How does a small protein grip a surface that mixes greasy side chains, negative charges and loops with exposed backbone? Each calls for a different partner: nonpolar atoms to cover the first, positive charge to balance the second, and well-aimed hydrogen bonds for the third. This is the problem posed by a site on glutaredoxin from Bacillota.

The target's sequence is: MKKITMFYLEECPFCQKAKKAMDELMTENKAYQSLDIEKIEESENVALAENYDYYAVPSLFIGKEKCFECTIQDDFDSIKANFKRVFDEALK

The starting binder, a miniprotein of 94 residues, is: GLPEKIFFPHGGMTRKALEALAKELGISVSEIADFFKKNKAIDSMEYDLEKRILRVTIRDKNGELHSLESNVSTKEEFRAILREAARRAERYNQ

All structures here are computed, and each change in binding reflects how a model scores the interface, with nothing measured. Every design is made from the best one so far, called the template, and is compared with it.

At the outset, the binder's Leu2, Pro3, Thr14 and Lys16 gather around the target's Tyr55, while its Phe7 and Pro9 lie against the target's Phe14. The binder loop between Pro9 and the first helix runs past the target's Cys12.

What happens if we change the binder's Phe7 to Arg, on its first strand? The modelled interaction gets much weaker. The phenyl ring rests against the target's Phe14, Thr71 and Ile72, and with arginine the binder can no longer be placed reliably. A charged group is probably a poor match for this largely nonpolar patch.

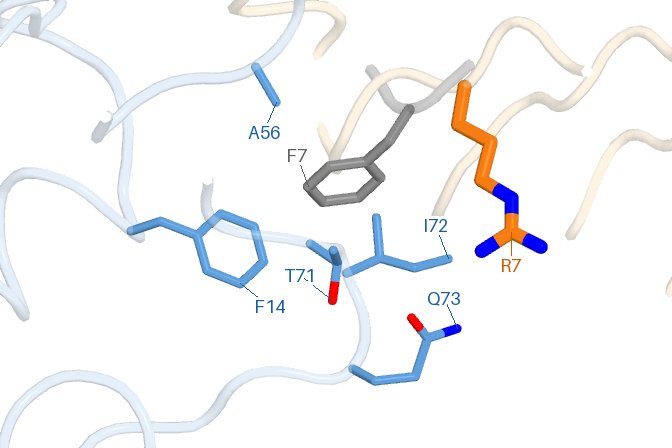
Phe7 to Arg, with the old side chain in gray, the new one in orange, and target residues including Phe14, Thr71 and Ile72 in blue. In every panel, a dashed line is a polar contact in that particular model; some don't hold up in repeat predictions, and the text doesn't count them.

How does the binder fare with two loop replacements, Gly1 to Phe and Gly11 to Arg? It is far inferior by the score, and its position becomes uncertain. Both glycines work through backbone hydrogen bonds, Gly1 to the target's Asp53 and Gly11 to the backbone of the target's Cys12. Large side chains may disturb these close approaches, but we cannot divide the blame between them.

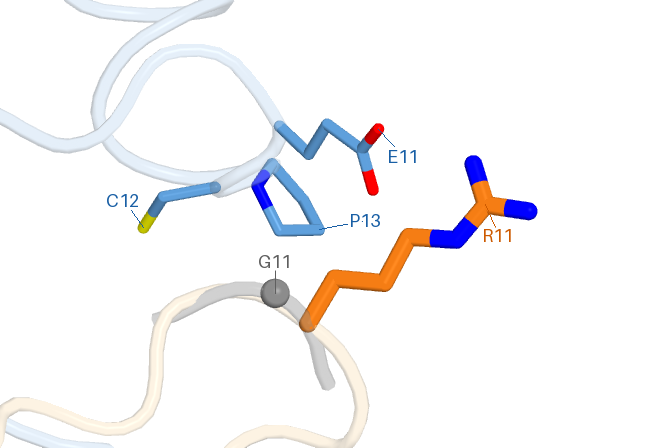
Gly11 to Arg, beside the target's Glu11, Cys12 and Pro13.

What about Thr14 to Ile, just before the binder's first helix? This design is far inferior by the score. Threonine nestles among the target's Glu42, Tyr55, Ala56 and Val57 and hydrogen bonds to the backbone of Tyr55. Isoleucine is also branched, but it is larger and has no hydroxyl, which may be why no dependable complex emerges.

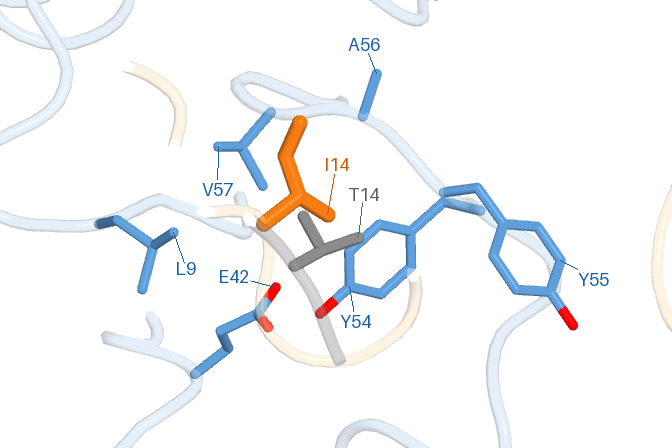
Thr14 to Ile, among the target's Glu42, Tyr55, Ala56 and Val57.

Where does Phe7 to Val leave us? The modelled interaction gets weaker. Valine still touches the target's Ile72 but gives up the ring's contacts with Phe14 and Thr71. Its nonpolar character suits the patch, yet it seems too short to cover it.

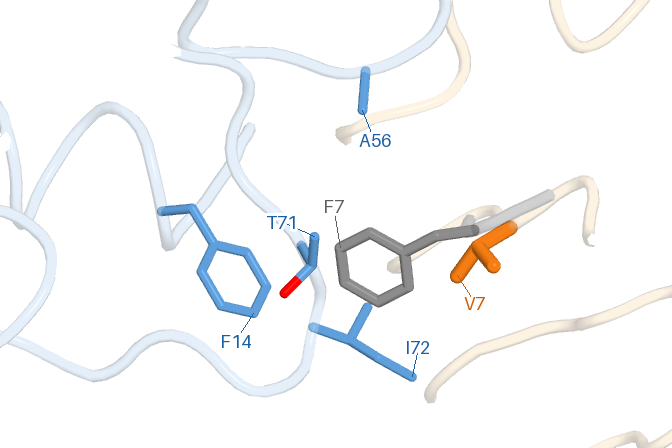
Phe7 to Val, near the target's Phe14, Thr71 and Ile72.

What follows from Lys16 to Asn together with Ala17 to Ile, in the binder's first helix? The modelled interaction becomes much weaker, with no settled arrangement of the two proteins. Lys16 lies along the target's Glu50 and Tyr55 and hydrogen bonds to the backbone of its Tyr52, while Ala17 only grazes Tyr55. Asparagine lacks lysine's reach and charge, and isoleucine adds bulk, so either could be responsible.

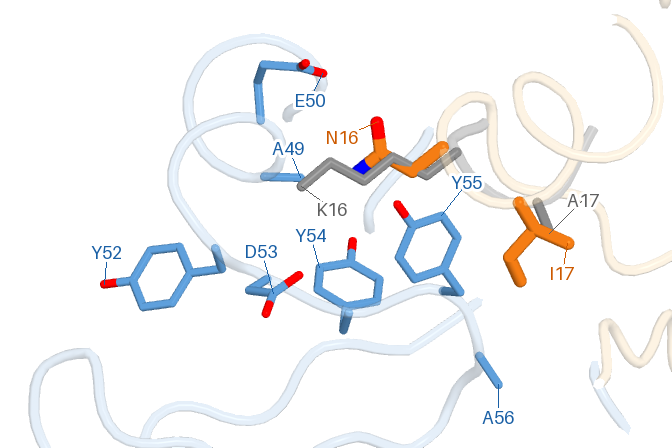
Lys16 to Asn and Ala17 to Ile, laid onto the template's pose near the target's Glu50, Tyr52 and Tyr55.

And if the binder's loops receive Pro3 to Phe and Met13 to Phe? By the score, the result is far inferior. Pro3 sits against the target's Tyr55 and Met13 brushes its Leu9, but the new rings cannot be located with confidence. Losing proline's rigidity or crowding either spot might explain it.

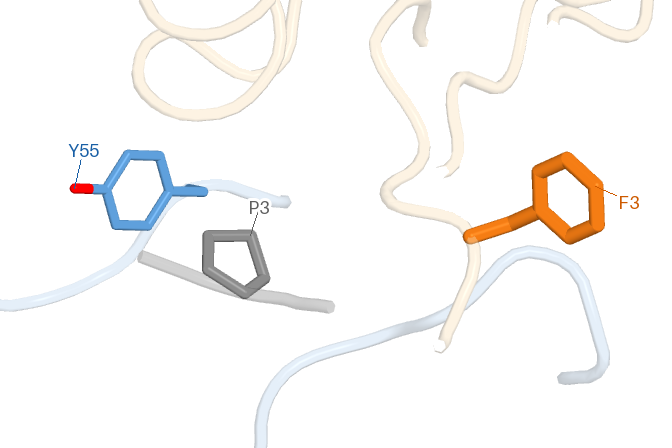
Pro3 to Phe, laid onto the template's pose beside the target's Tyr55.

What does His10 to Gln do, in the loop after the binder's first strand? The modelled interaction gets stronger, and this design becomes the template. Histidine skims the target's Glu11, Cys12 and Pro13, and glutamine skims just Glu11 and Pro13. Elsewhere, the binder's Thr14 gains contact with the target's Tyr54. The loop may settle differently, but the contacts at position 10 do not explain the gain.

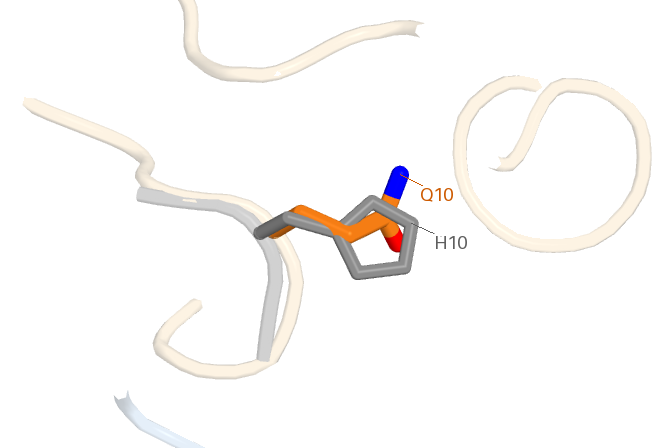
His10 to Gln, with no target residue close enough to be drawn.

How does Lys16 to Arg compare? It is about level by the score, so the template keeps lysine. Both residues hydrogen bond to the backbone of the target's Glu50 and Tyr52 and lean on its Tyr55. Arginine adds a salt bridge to the target's Asp53 but loses the packing against Glu50, apparently an even trade.

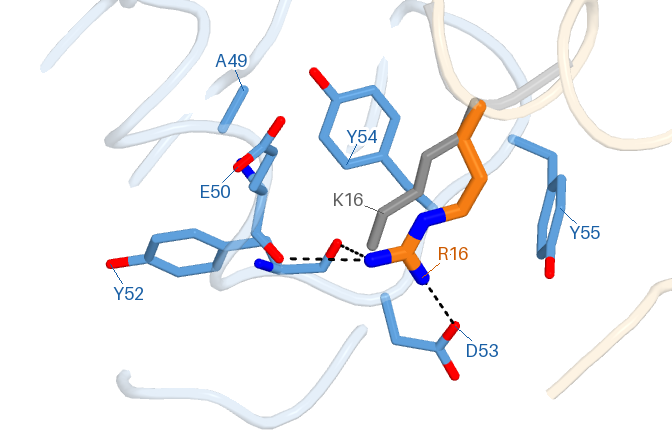
Lys16 to Arg, with the target's Glu50, Tyr52, Asp53 and Tyr55.

What if we change Arg15 to Pro, at the start of the binder's first helix? The design is far inferior by the score and has no trustworthy placement. The backbone of Arg15 hydrogen bonds to the target's Glu42. Proline has no amide hydrogen to donate, so it probably forfeits that bond, along with a positive charge near an acidic surface.

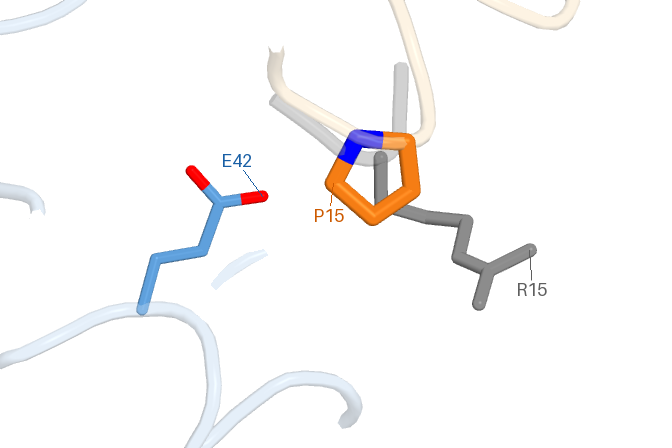
Arg15 to Pro, beside the target's Glu42.

What comes of Gly12 to Met, in the binder loop that passes the target's Cys12? A much weaker modelled interaction results. Glycine makes only glancing contact with the target's Leu9, Cys12 and Val57, and with methionine the docking becomes uncertain. Light contact need not mean spare room: the loop may require glycine's small size or its unusual backbone angles.

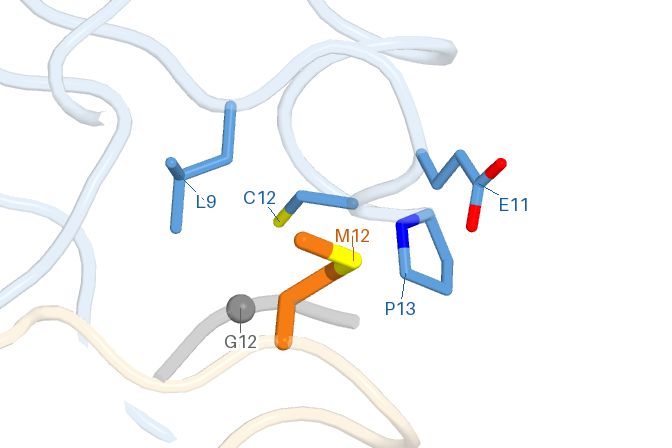
Gly12 to Met, near the target's Leu9, Glu11, Cys12 and Pro13.

At the tip of the binder's chain, what is the effect of Gly1 to His? This design is inferior by the score. The backbone hydrogen bond to the target's Asp53 disappears, and histidine merely brushes Asp53 and Tyr55. Those loose contacts seem not to repay the lost bond.

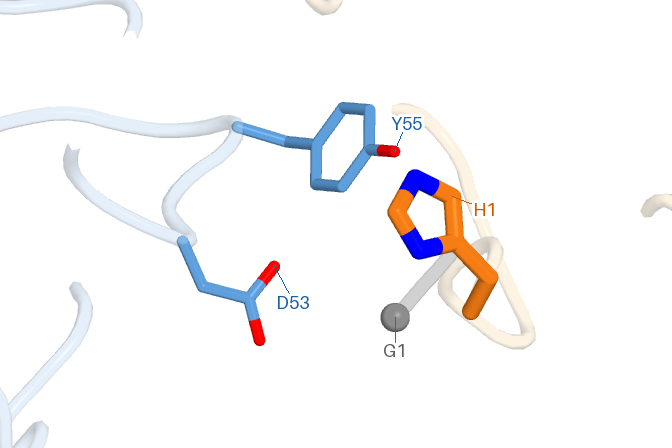
Gly1 to His, next to the target's Asp53 and Tyr55.

How does the binder respond to Gly12 to Thr? Its modelled interaction gets much weaker. Threonine presses against the target's Leu9 and Cys12, and the binder's Gln10 now rests on the target's Pro13, but the backbone hydrogen bond between binder Gly11 and target Cys12 is lost. A side chain here appears to push the loop out of alignment, at a cost that extra packing cannot cover.

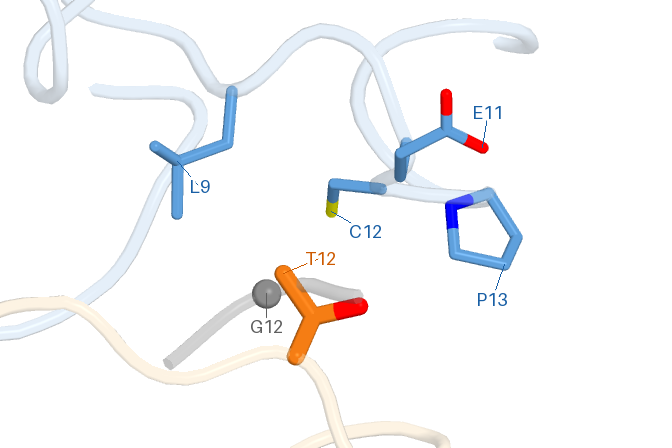
Gly12 to Thr, near the target's Leu9, Cys12 and Pro13.

What do we get from Phe7 to Gln combined with Glu64 to Asn? The design is superior by the score, and both replacements enter the template. Gln7 loses the target's Phe14 but stays against Thr71 and Ile72 and adds a hydrogen bond to the backbone of Ile72. The binder's Pro9 also gains contact with Ile72. Position 64, on the binder's fourth strand, has no lasting contact with the target in either form. The new hydrogen bond is therefore a plausible cause, though neither replacement is tested alone.

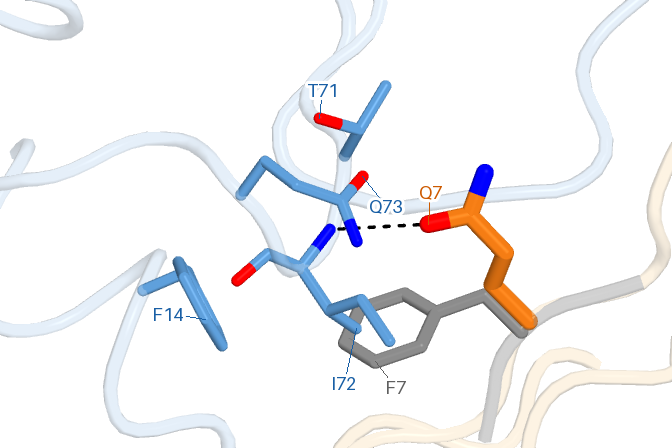
Phe7 to Gln, with the target's Phe14, Thr71, Ile72 and Gln73.

What happens with Gln7 to Asn plus Met13 to Glu? The modelled interaction is much weaker, and no clear binding geometry remains. Asparagine is one carbon shorter than glutamine and may fail to reach the backbone of the target's Ile72. Glutamate, meanwhile, puts a charge where methionine grazes the target's nonpolar Leu9. Either or both could matter.

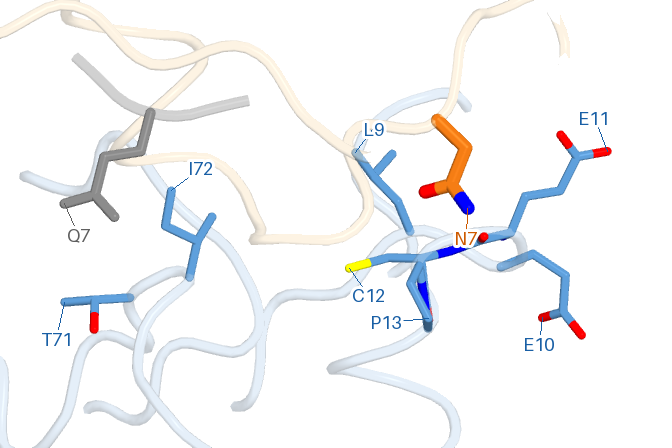
Gln7 to Asn, laid onto the template's pose, with target residues including Cys12, Pro13, Thr71 and Ile72.

What if we now change Gln10 back to His? The design is inferior by the score, so glutamine stays. Both side chains only skim the target's Glu11 and Pro13. The preference for glutamine thus holds in two backgrounds, although the contacts offer no reason for it.

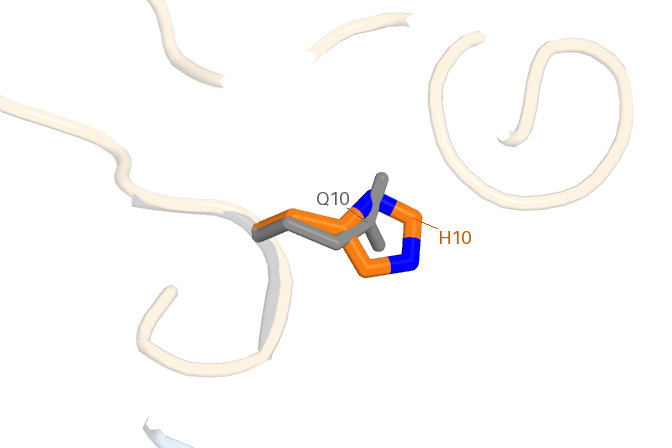
Gln10 to His, with no target residue near enough to appear.

How do Leu82 to Ile and Arg83 to Glu, in the binder's third helix, affect things? The modelled interaction is essentially unchanged, and the template stands. Neither position keeps contact with the target before or after. The binder's Gln7 picks up a hydrogen bond to the target's Gln73, with no evident benefit.

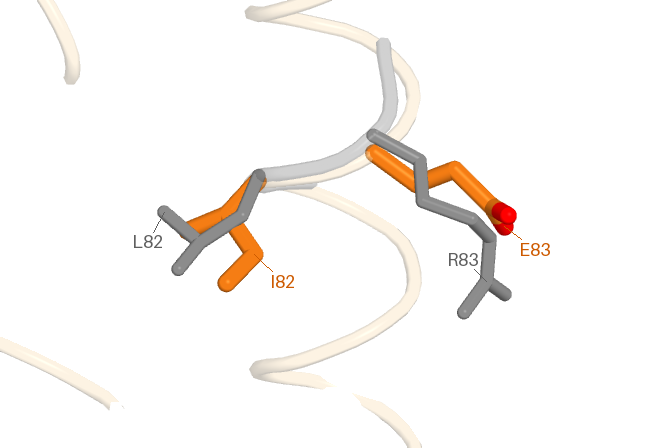
Leu82 to Ile and Arg83 to Glu, with no target residue in drawing range.

What results when Arg15 to Pro is paired with Lys16 to Arg? The pair is far inferior by the score. In this template Arg15 makes its backbone hydrogen bond to the target's Glu42, lies against Val46 and forms a salt bridge with Glu50, whereas proline simply rests on Glu42. Arg16 gains a salt bridge to the target's Asp53 and keeps Tyr52 and Tyr55, but loses lysine's contacts with Glu50. The earlier single replacements point to proline as the main cause.

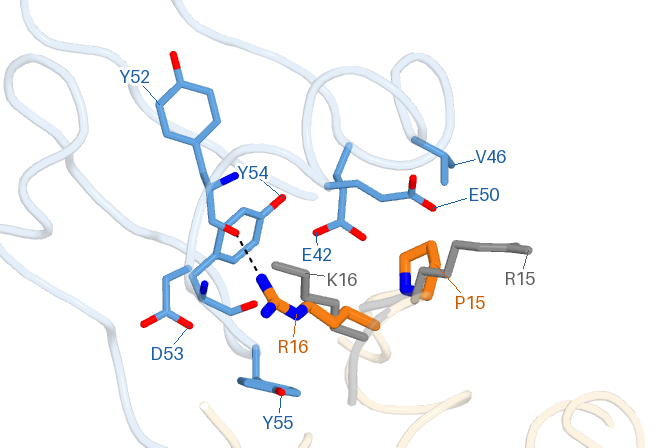
Arg15 to Pro and Lys16 to Arg, with the target's Glu42, Val46, Glu50, Asp53 and Tyr55.

What does Lys16 to Thr bring? The modelled interaction gets much weaker, leaving the binder's position in doubt. Lysine stretches along the target's Tyr55 and bonds to the backbone of Glu50 and Tyr52. Short, neutral threonine probably cannot do the same, which fits the tolerance for long, positive arginine.

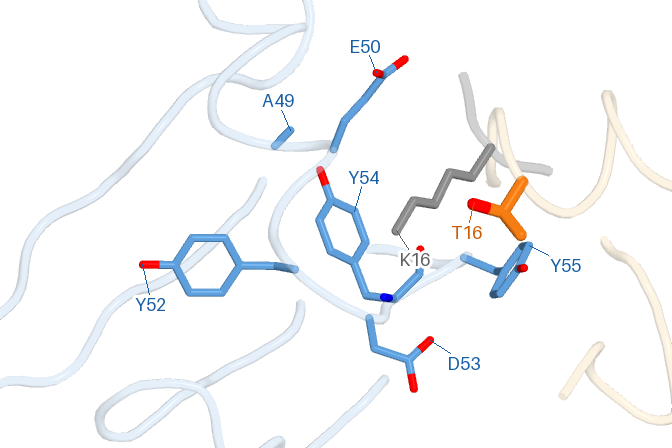
Lys16 to Thr, laid onto the template's pose near the target's Glu50, Tyr52 and Tyr55.

How does Gly12 to Arg turn out? It is far inferior by the score. Glycine's light contacts with the target's Leu9, Cys12 and Val57 give way to a complex that cannot be modelled reliably. Methionine, threonine and arginine differ widely in chemistry, so the likely trouble is having a side chain here at all.

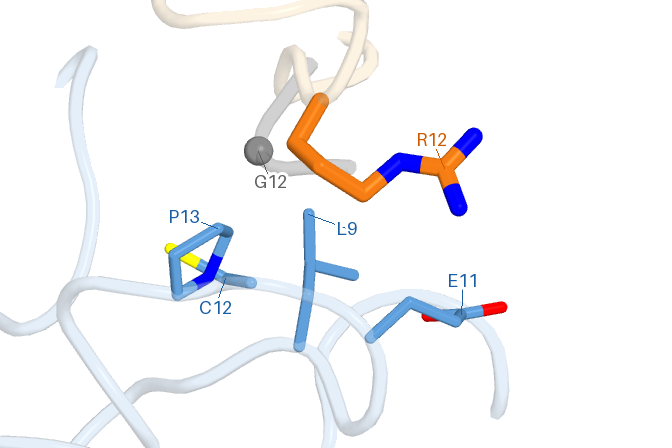
Gly12 to Arg, near the target's Leu9, Glu11, Cys12 and Pro13.

The best design of the series carries Phe7 to Gln, His10 to Gln and Glu64 to Asn. It is far superior to the start by the score, and its interface is predicted with confidence.

Its sequence is: GLPEKIQFPQGGMTRKALEALAKELGISVSEIADFFKKNKAIDSMEYDLEKRILRVTIRDKNGNLHSLESNVSTKEEFRAILREAARRAERYNQ

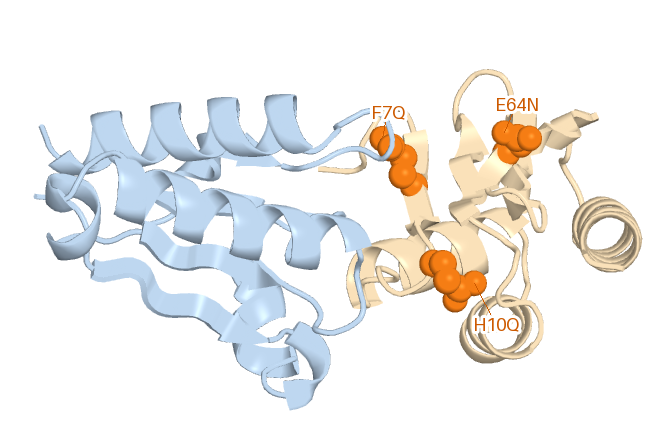
The whole final complex, with the target in pale blue, the binder in pale orange, and the side chains that differ from the start as orange spheres.

What, then, does this target want from a binder? The predictions favor a close-fitting loop, with Gly11 bonded to the backbone of the target's Cys12, glycine at position 12, and a small hydroxyl-bearing threonine at 14 to meet the backbone of the target's Tyr55. In the following helix they favor Arg15, which offers its backbone to the target's Glu42 and its charge to Glu50, and a long, positive lysine or arginine at 16. At binder position 7 the best design has glutamine, which both lies against the target's Ile72 and bonds to its backbone, while the binder's Pro9, Ser44 and Glu46 also touch that residue. Glutamine is preferred to histidine at 10, and glycine to histidine at 1, next to where Leu2 and Pro3 cover the target's Tyr55.

The predictions disfavor bulk at binder position 12, isoleucine at 14, proline at 15, a short neutral residue at 16, and arginine or valine at 7. Much of this modelled interface rests on hydrogen bonds involving backbone atoms, and added packing is unlikely to help if it costs one of them.